# Substitutions in a minibinder against a bacterial pyrophosphokinase

The target is 2-amino-4-hydroxy-6-hydroxymethyldihydropteridine pyrophosphokinase from Pseudomonadota.

Target sequence: MRQVAVSIGSNIDREHNVRTAVRALRTRFDGVSCSPIYRSEAVGFDGPHFFNLVAAFMSELSVLELLAGLREIESRQGRARAGNSFHSRPIDIDLLLFGDEVLYGQGLDVPRGEILDHAHVLKPLSVVLPAGRHPISGESYADLWSQVAAKSTALLEEIELSLE

Starting binder sequence: SPEEEKERIYRKIRRILGPNLPVSREFVENYSIEELETILDVALELRDNARRGRGRRYRRYRRRR

This is the structural model for those sequences.
């Protein structure tokens, strides 16, 4: 069993797409815990703001099986895998953590660099796994958030949305 | 036969990933052909990323006018 965390993001039909993705995760995996949803700006282009959250769960799957499962969820929801939609995507589900493993040499950004680079990843991760420790730095996600909170909190707005 | 097709896909996955990522024979038993093809697509992406020395970074940023 490994602690898995994934980021979920959407900037088109955001409430629907985030809910649909969370329901799909809960159907496929047991014991999925979700952070609050945060609204953030689209990074690198003009577009609707994103809804972002982190989901965490335990899994016995290999990383390959896990990635394939996440892709299946994105595919069923979007149906537009081959497209180059630079402004909007129905749903993005990115693997953040796969236990304590560091997989950079295998073509995987795990632990994902966005954890340390983007408040819209770190904040929700710090809420759902506050005592979890980054596999490289060894610091808890709560501590990592506290180090950047003063400069970063204004970038995020918590959104009230039921993820039942 | 479906079982021969699953075995063929599994062998491709294993050849692409080699010893670096564990790929168990349970893939053949636990998955449909369509699921195994998705797993193969992921394996190909990982190989392509590794050849470029990069993790996943294709969330593109573009300037609008």
């Amino acid at each position: 069993m490994r602690q898995v965390a994934v980021s979920i993001g959407s900037n088109i039909d955001r409430e629907h797409n985030v809910r649909t993705a969370v329901r799909a995760l809960r159907t496929r995996f047991d014991g999925v815990s979700c952070s609050p949803i945060y609204r953030s700006e689209a990074v690198g282009f003009d577009g609707p703001h994103f809804f972002n959250l982190v989901a965490a769960f335990m899994s016995e799957l290999s990383v390959l099986e896990l990635l394939a499962g996440l892709r299946e969820i994105e595919s069923r929801q979007g149906r537009a895998r081959a497209g180059n939609s630079f402004h909007s995507r129905p749903i993005d589900i990115d693997l953040l953590l796969f236990g304590d493993e560091v997989l950079y040499g295998q073509g995987l950004d795990v632990p994902r660099g966005e954890i340390l680079d983007h408040a819209h990843v770190l904040k929700p991760l710090s809420v759902v796994l506050p005592a979890g420790r980054h596999p490289i730095s060894g610091e808890s996600y709560a501590d990592l958030w506290s180090q950047v909170a003063a400069k970063s909190t204004a970038l995020l707005e918590e959104i009230e949305l039921s993820l039942e | 036969s479906p079982e021969e097709e699953k075995e063929r896909i599994y062998r491709k996955i294993r050849r692409i990933l080699g010893p670096n990522l564990p790929v168990s024979r349970e893939f053949v038993e636990n998955y449909s052909i369509e699921e195994l093809e998705t797993i193969l697509d992921v394996a190909l992406e990982l190989r392509d990323n590794a050849r470029r020395g990069r993790g996943r970074r294709y969330r593109r940023y573009r300037r609008r006018r």

Every structure and every change in binding described here is a computed prediction, not a laboratory measurement.

Mutant 1. I'd call L46P/R54M a predicted loser for binding against the starting design, our first reference. In the reference, binder L46 in helix 3 rests on target G107 and L108, while R54 in helix 4 only grazes G107. The mutant cannot be placed on the target with confidence. Proline lacks the backbone NH that a helix needs, so L46P is the likelier culprit, though the two substitutions are not tested apart. The reference stays.

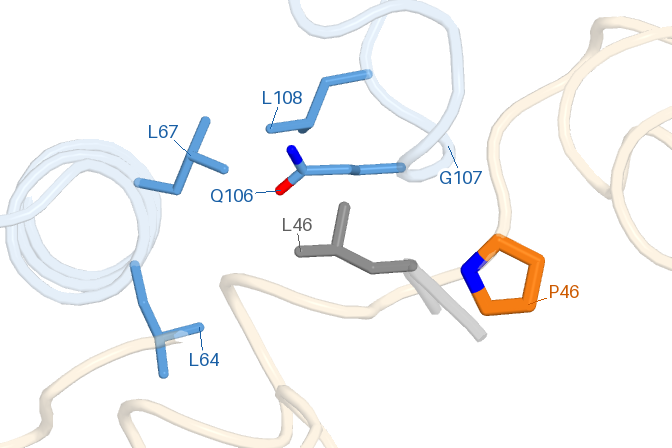
L46P near target G107 and L108, with the old side chain in gray, the new one in orange and target residues in blue. These views use one predicted model apiece and draw its polar contacts as dashes; only those that persist from model to model count as bonds in the text.

Mutant 2. The modelled interaction of E35N/T38H loses strength against the reference. Both positions lie in binder helix 3, where T38 sits against target A68 and E35 has no consistent partner. No reliable binding arrangement emerges for the mutant. A histidine ring may be too bulky for the space beside A68, but E35N could also contribute. Neither substitution is kept.

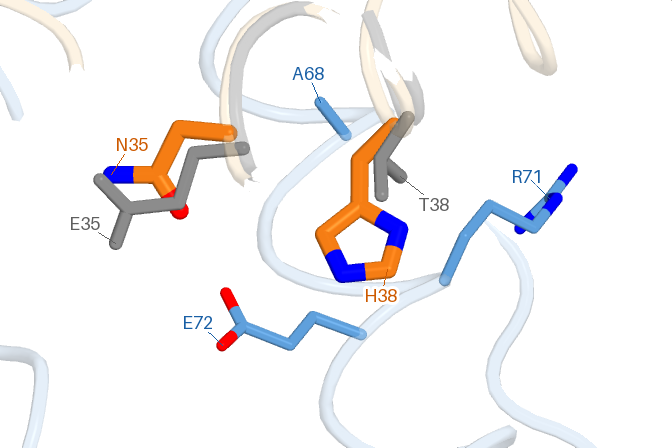
E35N/T38H with target A68, R71 and E72.

Mutant 3. All told, Y31P is predicted to bind the target more weakly. Binder Y31, in a loop, lies against target E65 and hydrogen-bonds to it. Proline offers neither the aromatic ring nor the hydroxyl, and it restricts the backbone as well. Any of these changes could explain why the mutant's position on the target becomes uncertain. Y31 remains.

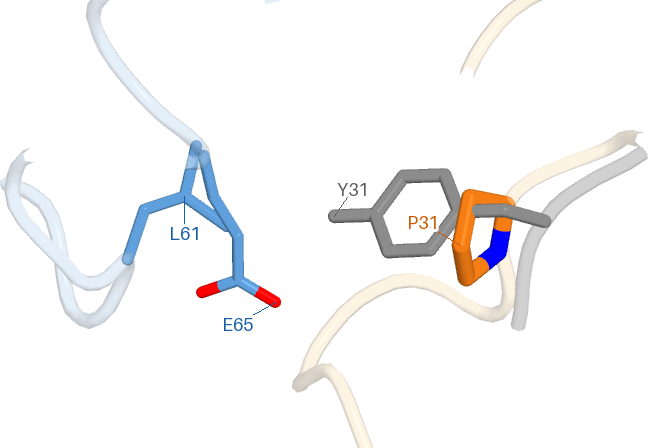
Y31P beside target L61 and E65.

Mutant 4. I'd call L21N a big winner for predicted binding. Binder L21, in a loop, only brushes target V63 and Q106, and the asparagine makes no lasting contact. The binder shifts, however: its A43 settles onto target L64, while its F27 leaves L64 and its N20 leaves target Q106. These contacts do not readily explain so large a gain. Asparagine may favor a loop shape that seats the binder better. This mutant becomes the reference.

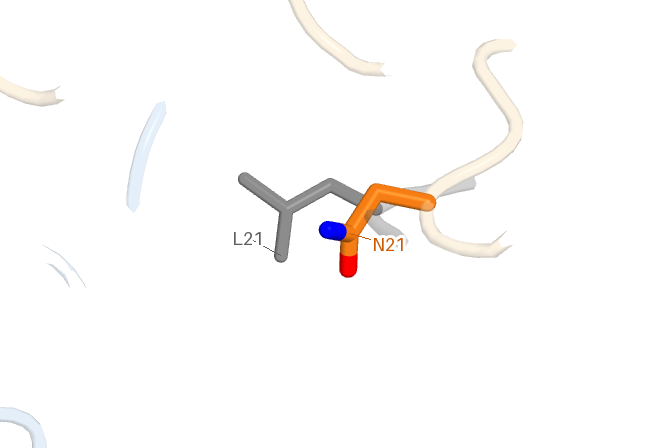
L21N, with the old binder overlaid on the new pose and no target residue near enough to draw.

Mutant 5. The predicted interaction of Y31K/R56Y loses a great deal of strength against the reference. Binder Y31 again gives up its packing and hydrogen bond with target E65, while R56 in helix 4 has only glancing contact with target Y104 and D109 to lose. Lysine could in principle pair with E65, yet the mutant finds no convincing placement. Together with Y31P, this suggests that the tyrosine matters, although R56Y may share the blame. Both substitutions are dropped.

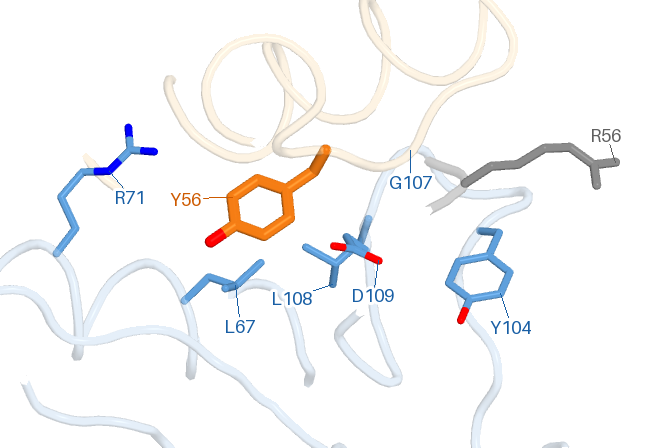
R56Y overlaid on the earlier pose, near target Y104, G107, L108 and D109.

Mutant 6. All told, A43S/R59E is expected to bind much more weakly. Binder A43 in helix 3 packs against target L64, which the serine scarcely reaches. Position 59 in helix 4 has no regular partner before or after. The binder moves, its L17 leaving target L64 and its A50 leaving Q106, while its R64 meets target L116. A hydroxyl may be unwelcome beside the hydrophobic L64, but the charge reversal at 59 cannot be ruled out. The reference is unchanged.

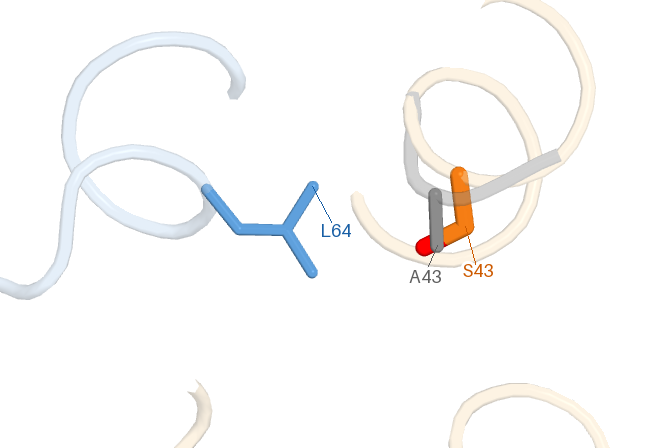
A43S next to target L64.

Mutant 7. I'd call R57Y neutral for predicted binding. Binder R57 in helix 4 makes only marginal contact with target D109, and the tyrosine finds no stable partner as the binder shifts. Opposite charges that hardly meet probably contribute little, so removing the arginine costs little. The substitution is not carried forward.

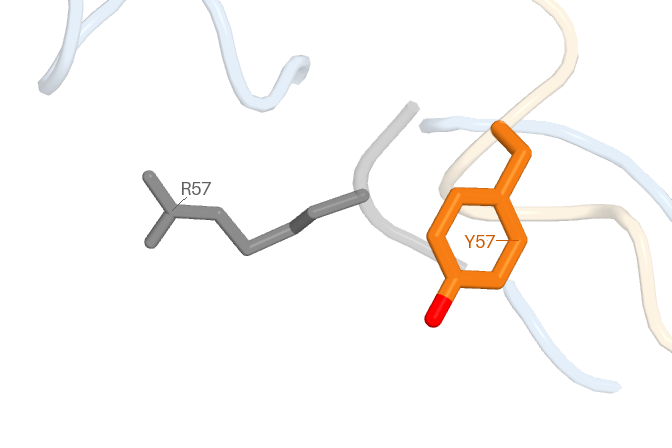
R57Y, with the old binder overlaid on the new pose and no target residue close enough to show.

Mutant 8. The computed interaction of A50H/R63L falls far below the strength of the reference. Binder A50 in helix 3 lies against target Q106, whereas R63 in helix 4 has no persistent contact. The prediction cannot settle on a position for the mutant. Histidine may crowd the target loop where alanine fits, though the pair does not isolate that effect. The reference holds.

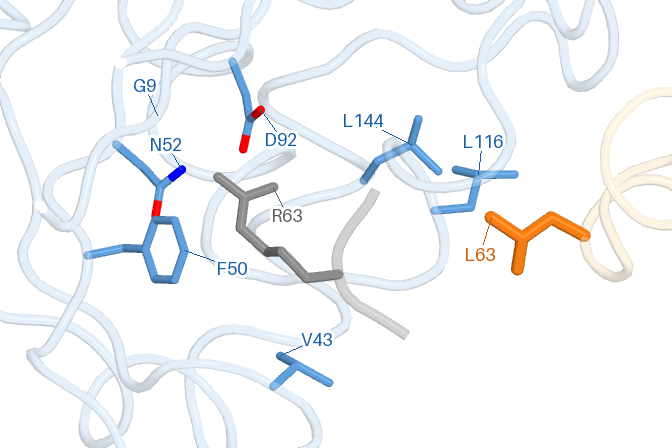
R63L overlaid on the earlier pose, among target residues including V43, F50, D92 and L116.

Mutant 9. All told, E35T is predicted to bind about as well as the reference. Binder E35 only skims target R28 and E72, while the threonine packs against E72 and hydrogen-bonds to it. The binder also shifts, and its F27 loses contact with target E65. The gain and loss may cancel, so a new hydrogen bond is best judged along with the rest of the interface. E35 stays.

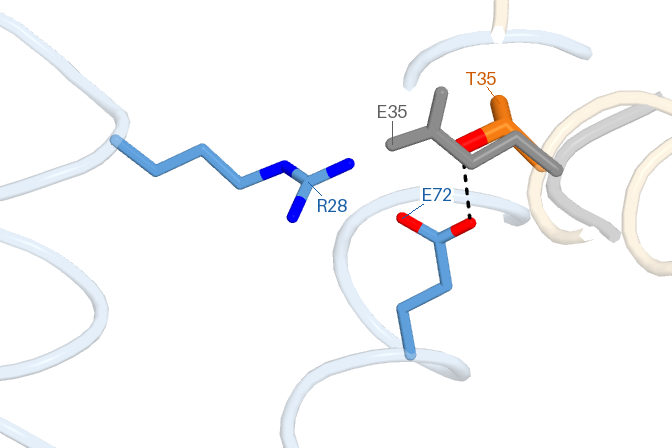
E35T with target R28 and E72.

Mutant 10. I'd call F27K/R64K a winner for predicted binding. Binder F27 in helix 2 lies against target E65, and lysine preserves that packing while adding a salt bridge. Binder position 64 in helix 4 has no steady partner with either side chain. As the pose shifts, binder P22 meets target S62 and L64, binder V23 meets E65, and binder L17 leaves L64. Charge pairing with E65 is a plausible source of the gain, although F27K is not tested alone. Both substitutions enter the reference.

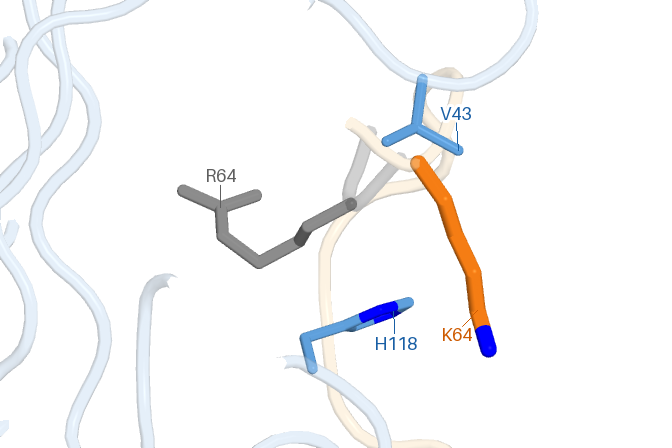
R64K, with the old binder overlaid on the new pose, near target V43 and H118.

Mutant 11. The modelled interaction of V23I/K64R gains strength over the reference. Binder position 23, in a loop, packs against target E65 as either valine or isoleucine. K64R restores the original arginine, still without a regular target contact. Isoleucine's extra carbon may cover the aliphatic part of E65 more fully, but the contacts look alike and do not show which substitution is responsible. This mutant is the new reference.

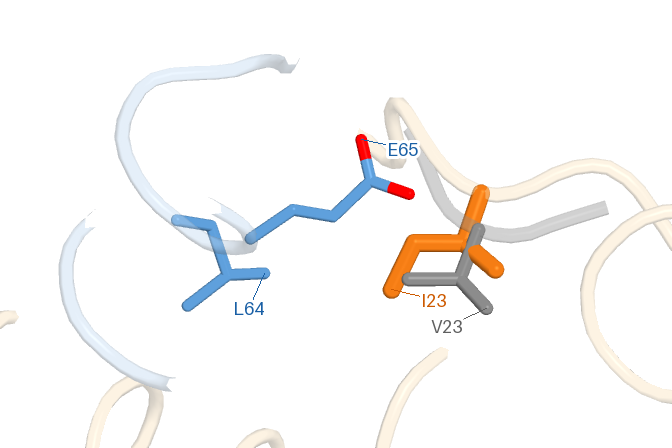
V23I beside target L64 and E65.

Mutant 12. All told, E45D is expected to bind essentially no differently. Binder E45 in helix 3 forms a salt bridge with target R71, and the shorter aspartate does too. The long, flexible arginine can presumably reach either acid. Elsewhere, binder E35 loses the salt bridge it now makes with target R28, which hints that this bridge is dispensable. The reference keeps E45.

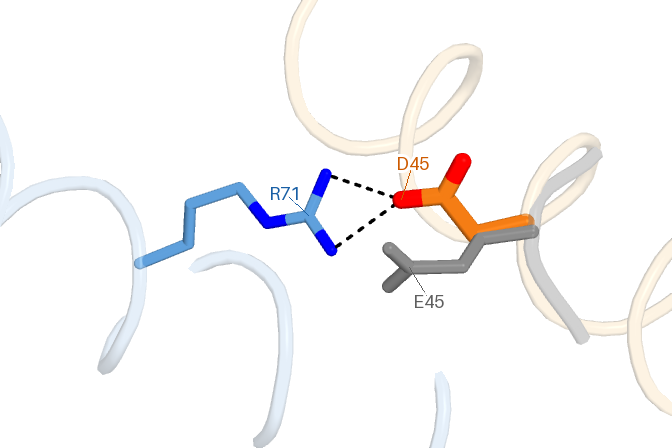
E45D facing target R71.

Mutant 13. I'd call Y31F a heavy loser for predicted binding. The phenylalanine ring still lies against target E65, but the hydrogen bond is gone, and binder K27 also stops packing on E65. Because only a hydroxyl is removed, this is the cleanest evidence about binder position 31. The hydrogen bond appears to organize the contacts around E65, which also fits the results with proline and lysine. Y31 is retained.

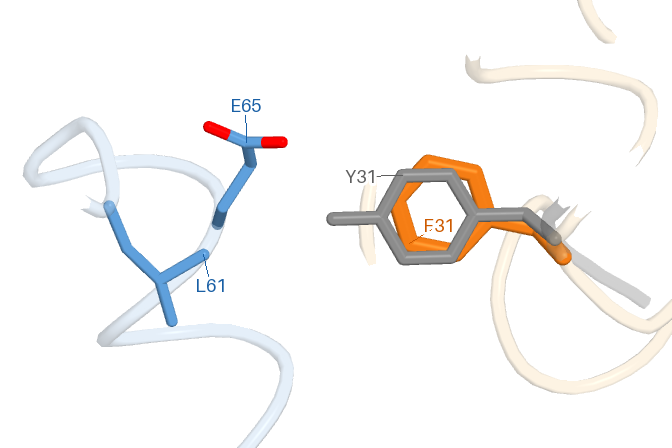
Y31F with target L61 and E65.

Mutant 14. The predicted interaction of P22T/I39A is far weaker than that of the reference. Binder P22, in a loop, packs against target S62 and L64. Threonine keeps the S62 contact and adds hydrogen bonds to S62 and the L64 backbone. In helix 3, binder I39 covers target L64 and A68, which alanine hardly reaches. Binder I23 gains contact with L64, but K27, V42 and L46 lose packing on target E65, A68 and L67, respectively. The new hydrogen bonds apparently cannot make up for the lost packing. Neither substitution is adopted.

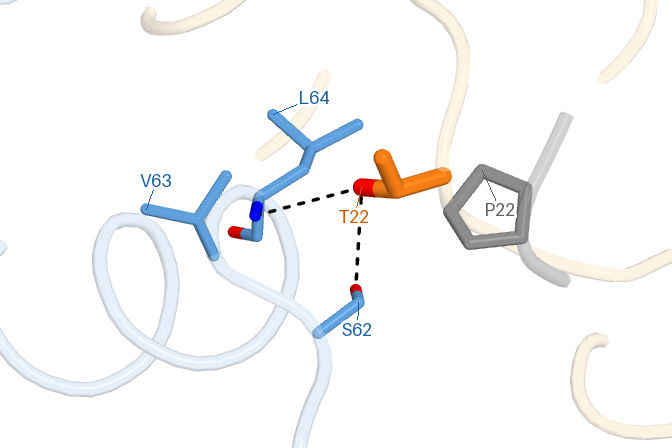
P22T near target S62, V63 and L64.

Mutant 15. All told, P22I is predicted to bind more weakly. Isoleucine loses the proline's packing on target S62 and L64 and finds nothing in its place. The binder shifts, its L17 returning to L64 and its R56 leaving target Y104. Proline's rigid ring may hold this loop against the target in a way that hydrophobicity alone cannot. P22 stays.

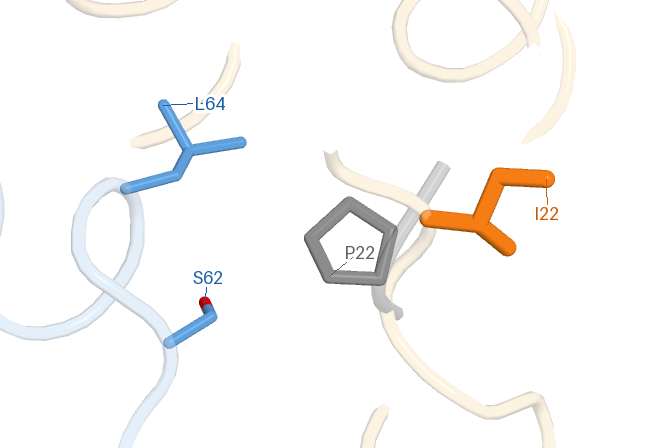
P22I with target S62 and L64.

Mutant 16. I'd call E35Q/I39A a major loser for predicted binding. Binder E35 pairs with target R28 while lying against the like-charged E72, and glutamine only grazes both. Alanine at 39 again falls short of target L64 and A68. The binder shifts, its I23 meeting L64 and its L46 leaving target L67. Both mutants containing I39A fare much worse, while E35T is tolerated, so the missing isoleucine is the likelier cause, though it is never isolated. The reference stands.

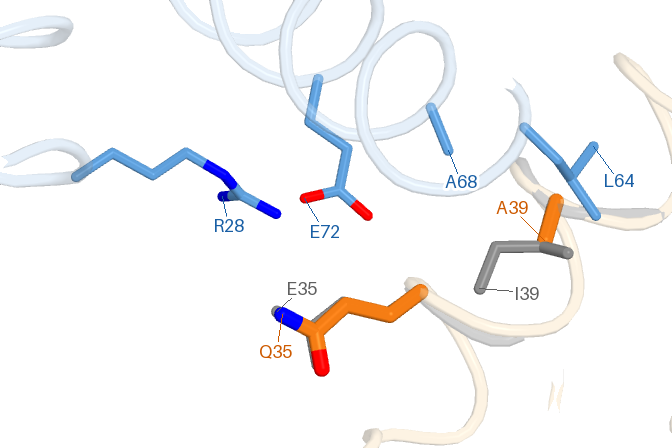
E35Q/I39A with target R28, L64, A68 and E72.

Mutant 17. The computed interaction of I39L/L46I loses strength against the reference. Leucine at binder position 39 keeps target L64 and A68 and also reaches E65. Isoleucine at 46 keeps target L108 but loses L67. The pose shifts, and binder I23 gains contact with L64. Both substitutions preserve size and hydrophobicity and only move a branch point, so shape seems to matter at one or both positions in helix 3. Neither is kept.

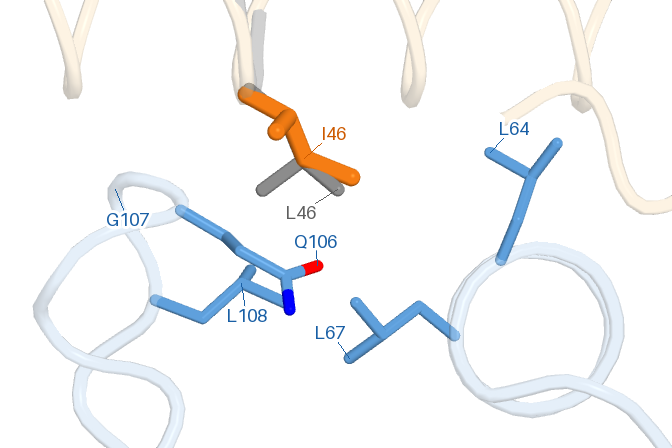
L46I near target L64, L67, G107 and L108.

Mutant 18. All told, R56Y is predicted to bind much like the reference. Binder R56 rests on target Y104. In a shifted pose, the tyrosine instead hydrogen-bonds to target R71, packs against L108 and makes a backbone-to-backbone hydrogen bond with G107. This looks like an even trade. It also points to Y31K as the main problem in mutant 5, although the reference has changed since then. R56 remains.

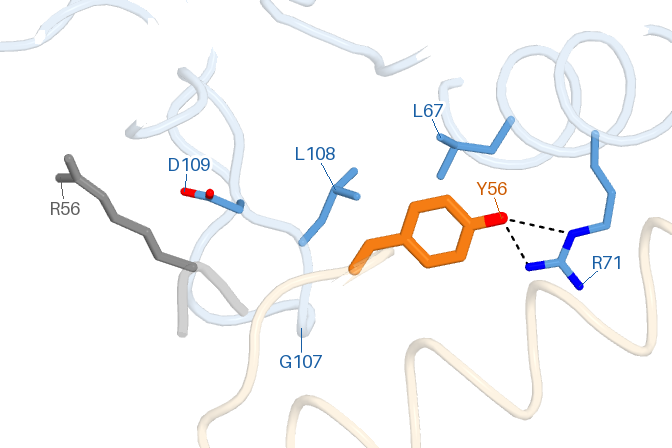
R56Y, with the old binder overlaid on the new pose, near target R71, G107 and L108.

The best design overall is mutant 11, which carries L21N/V23I/F27K relative to the start. Its interface is modelled with confidence, and its predicted binding is far better than that of the starting design.

Final binder sequence: SPEEEKERIYRKIRRILGPNNPISREKVENYSIEELETILDVALELRDNARRGRGRRYRRYRRRR

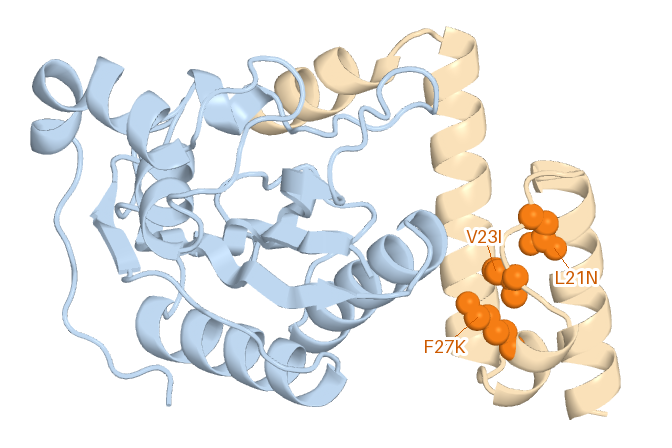
The final complex, with the target in pale blue, the binder in pale orange and the side chains that differ from the start as orange spheres.

The predictions favor a binder that lays well-fitted hydrophobic side chains across target L64, L67, A68 and L108. Binder I39, V42 and L46 in helix 3 supply them, with the compact T38 alongside, packing on A68 and hydrogen-bonding to E72. Target E65 is the main polar anchor. It appears to want the hydroxyl of binder Y31, and in the best design it also has a positive charge from K27 and aliphatic cover from I23. In the binder loop leading to helix 2, the predictions favor asparagine over leucine at 21, and proline at 22 against target S62 and L64.

Around this core, target R71 accepts either acid at binder position 45. Binder N49 hydrogen-bonds to the backbone of target G107, and the small A50 fits against Q106. Binder positions 35, 56 and 57 each tolerate a quite different side chain, with no predicted gain.

The predictions most clearly argue against replacing Y31, even with phenylalanine, and against isoleucine at 22. With less certainty, because these substitutions come in pairs, they disfavor shrinking I39, rebranching I39 and L46, proline at 46, serine at 43 and bulky rings at 38 or 50. Added hydrogen bonds do not by themselves improve predicted binding, so preserve the hydrophobic fit and the contacts around target E65 first.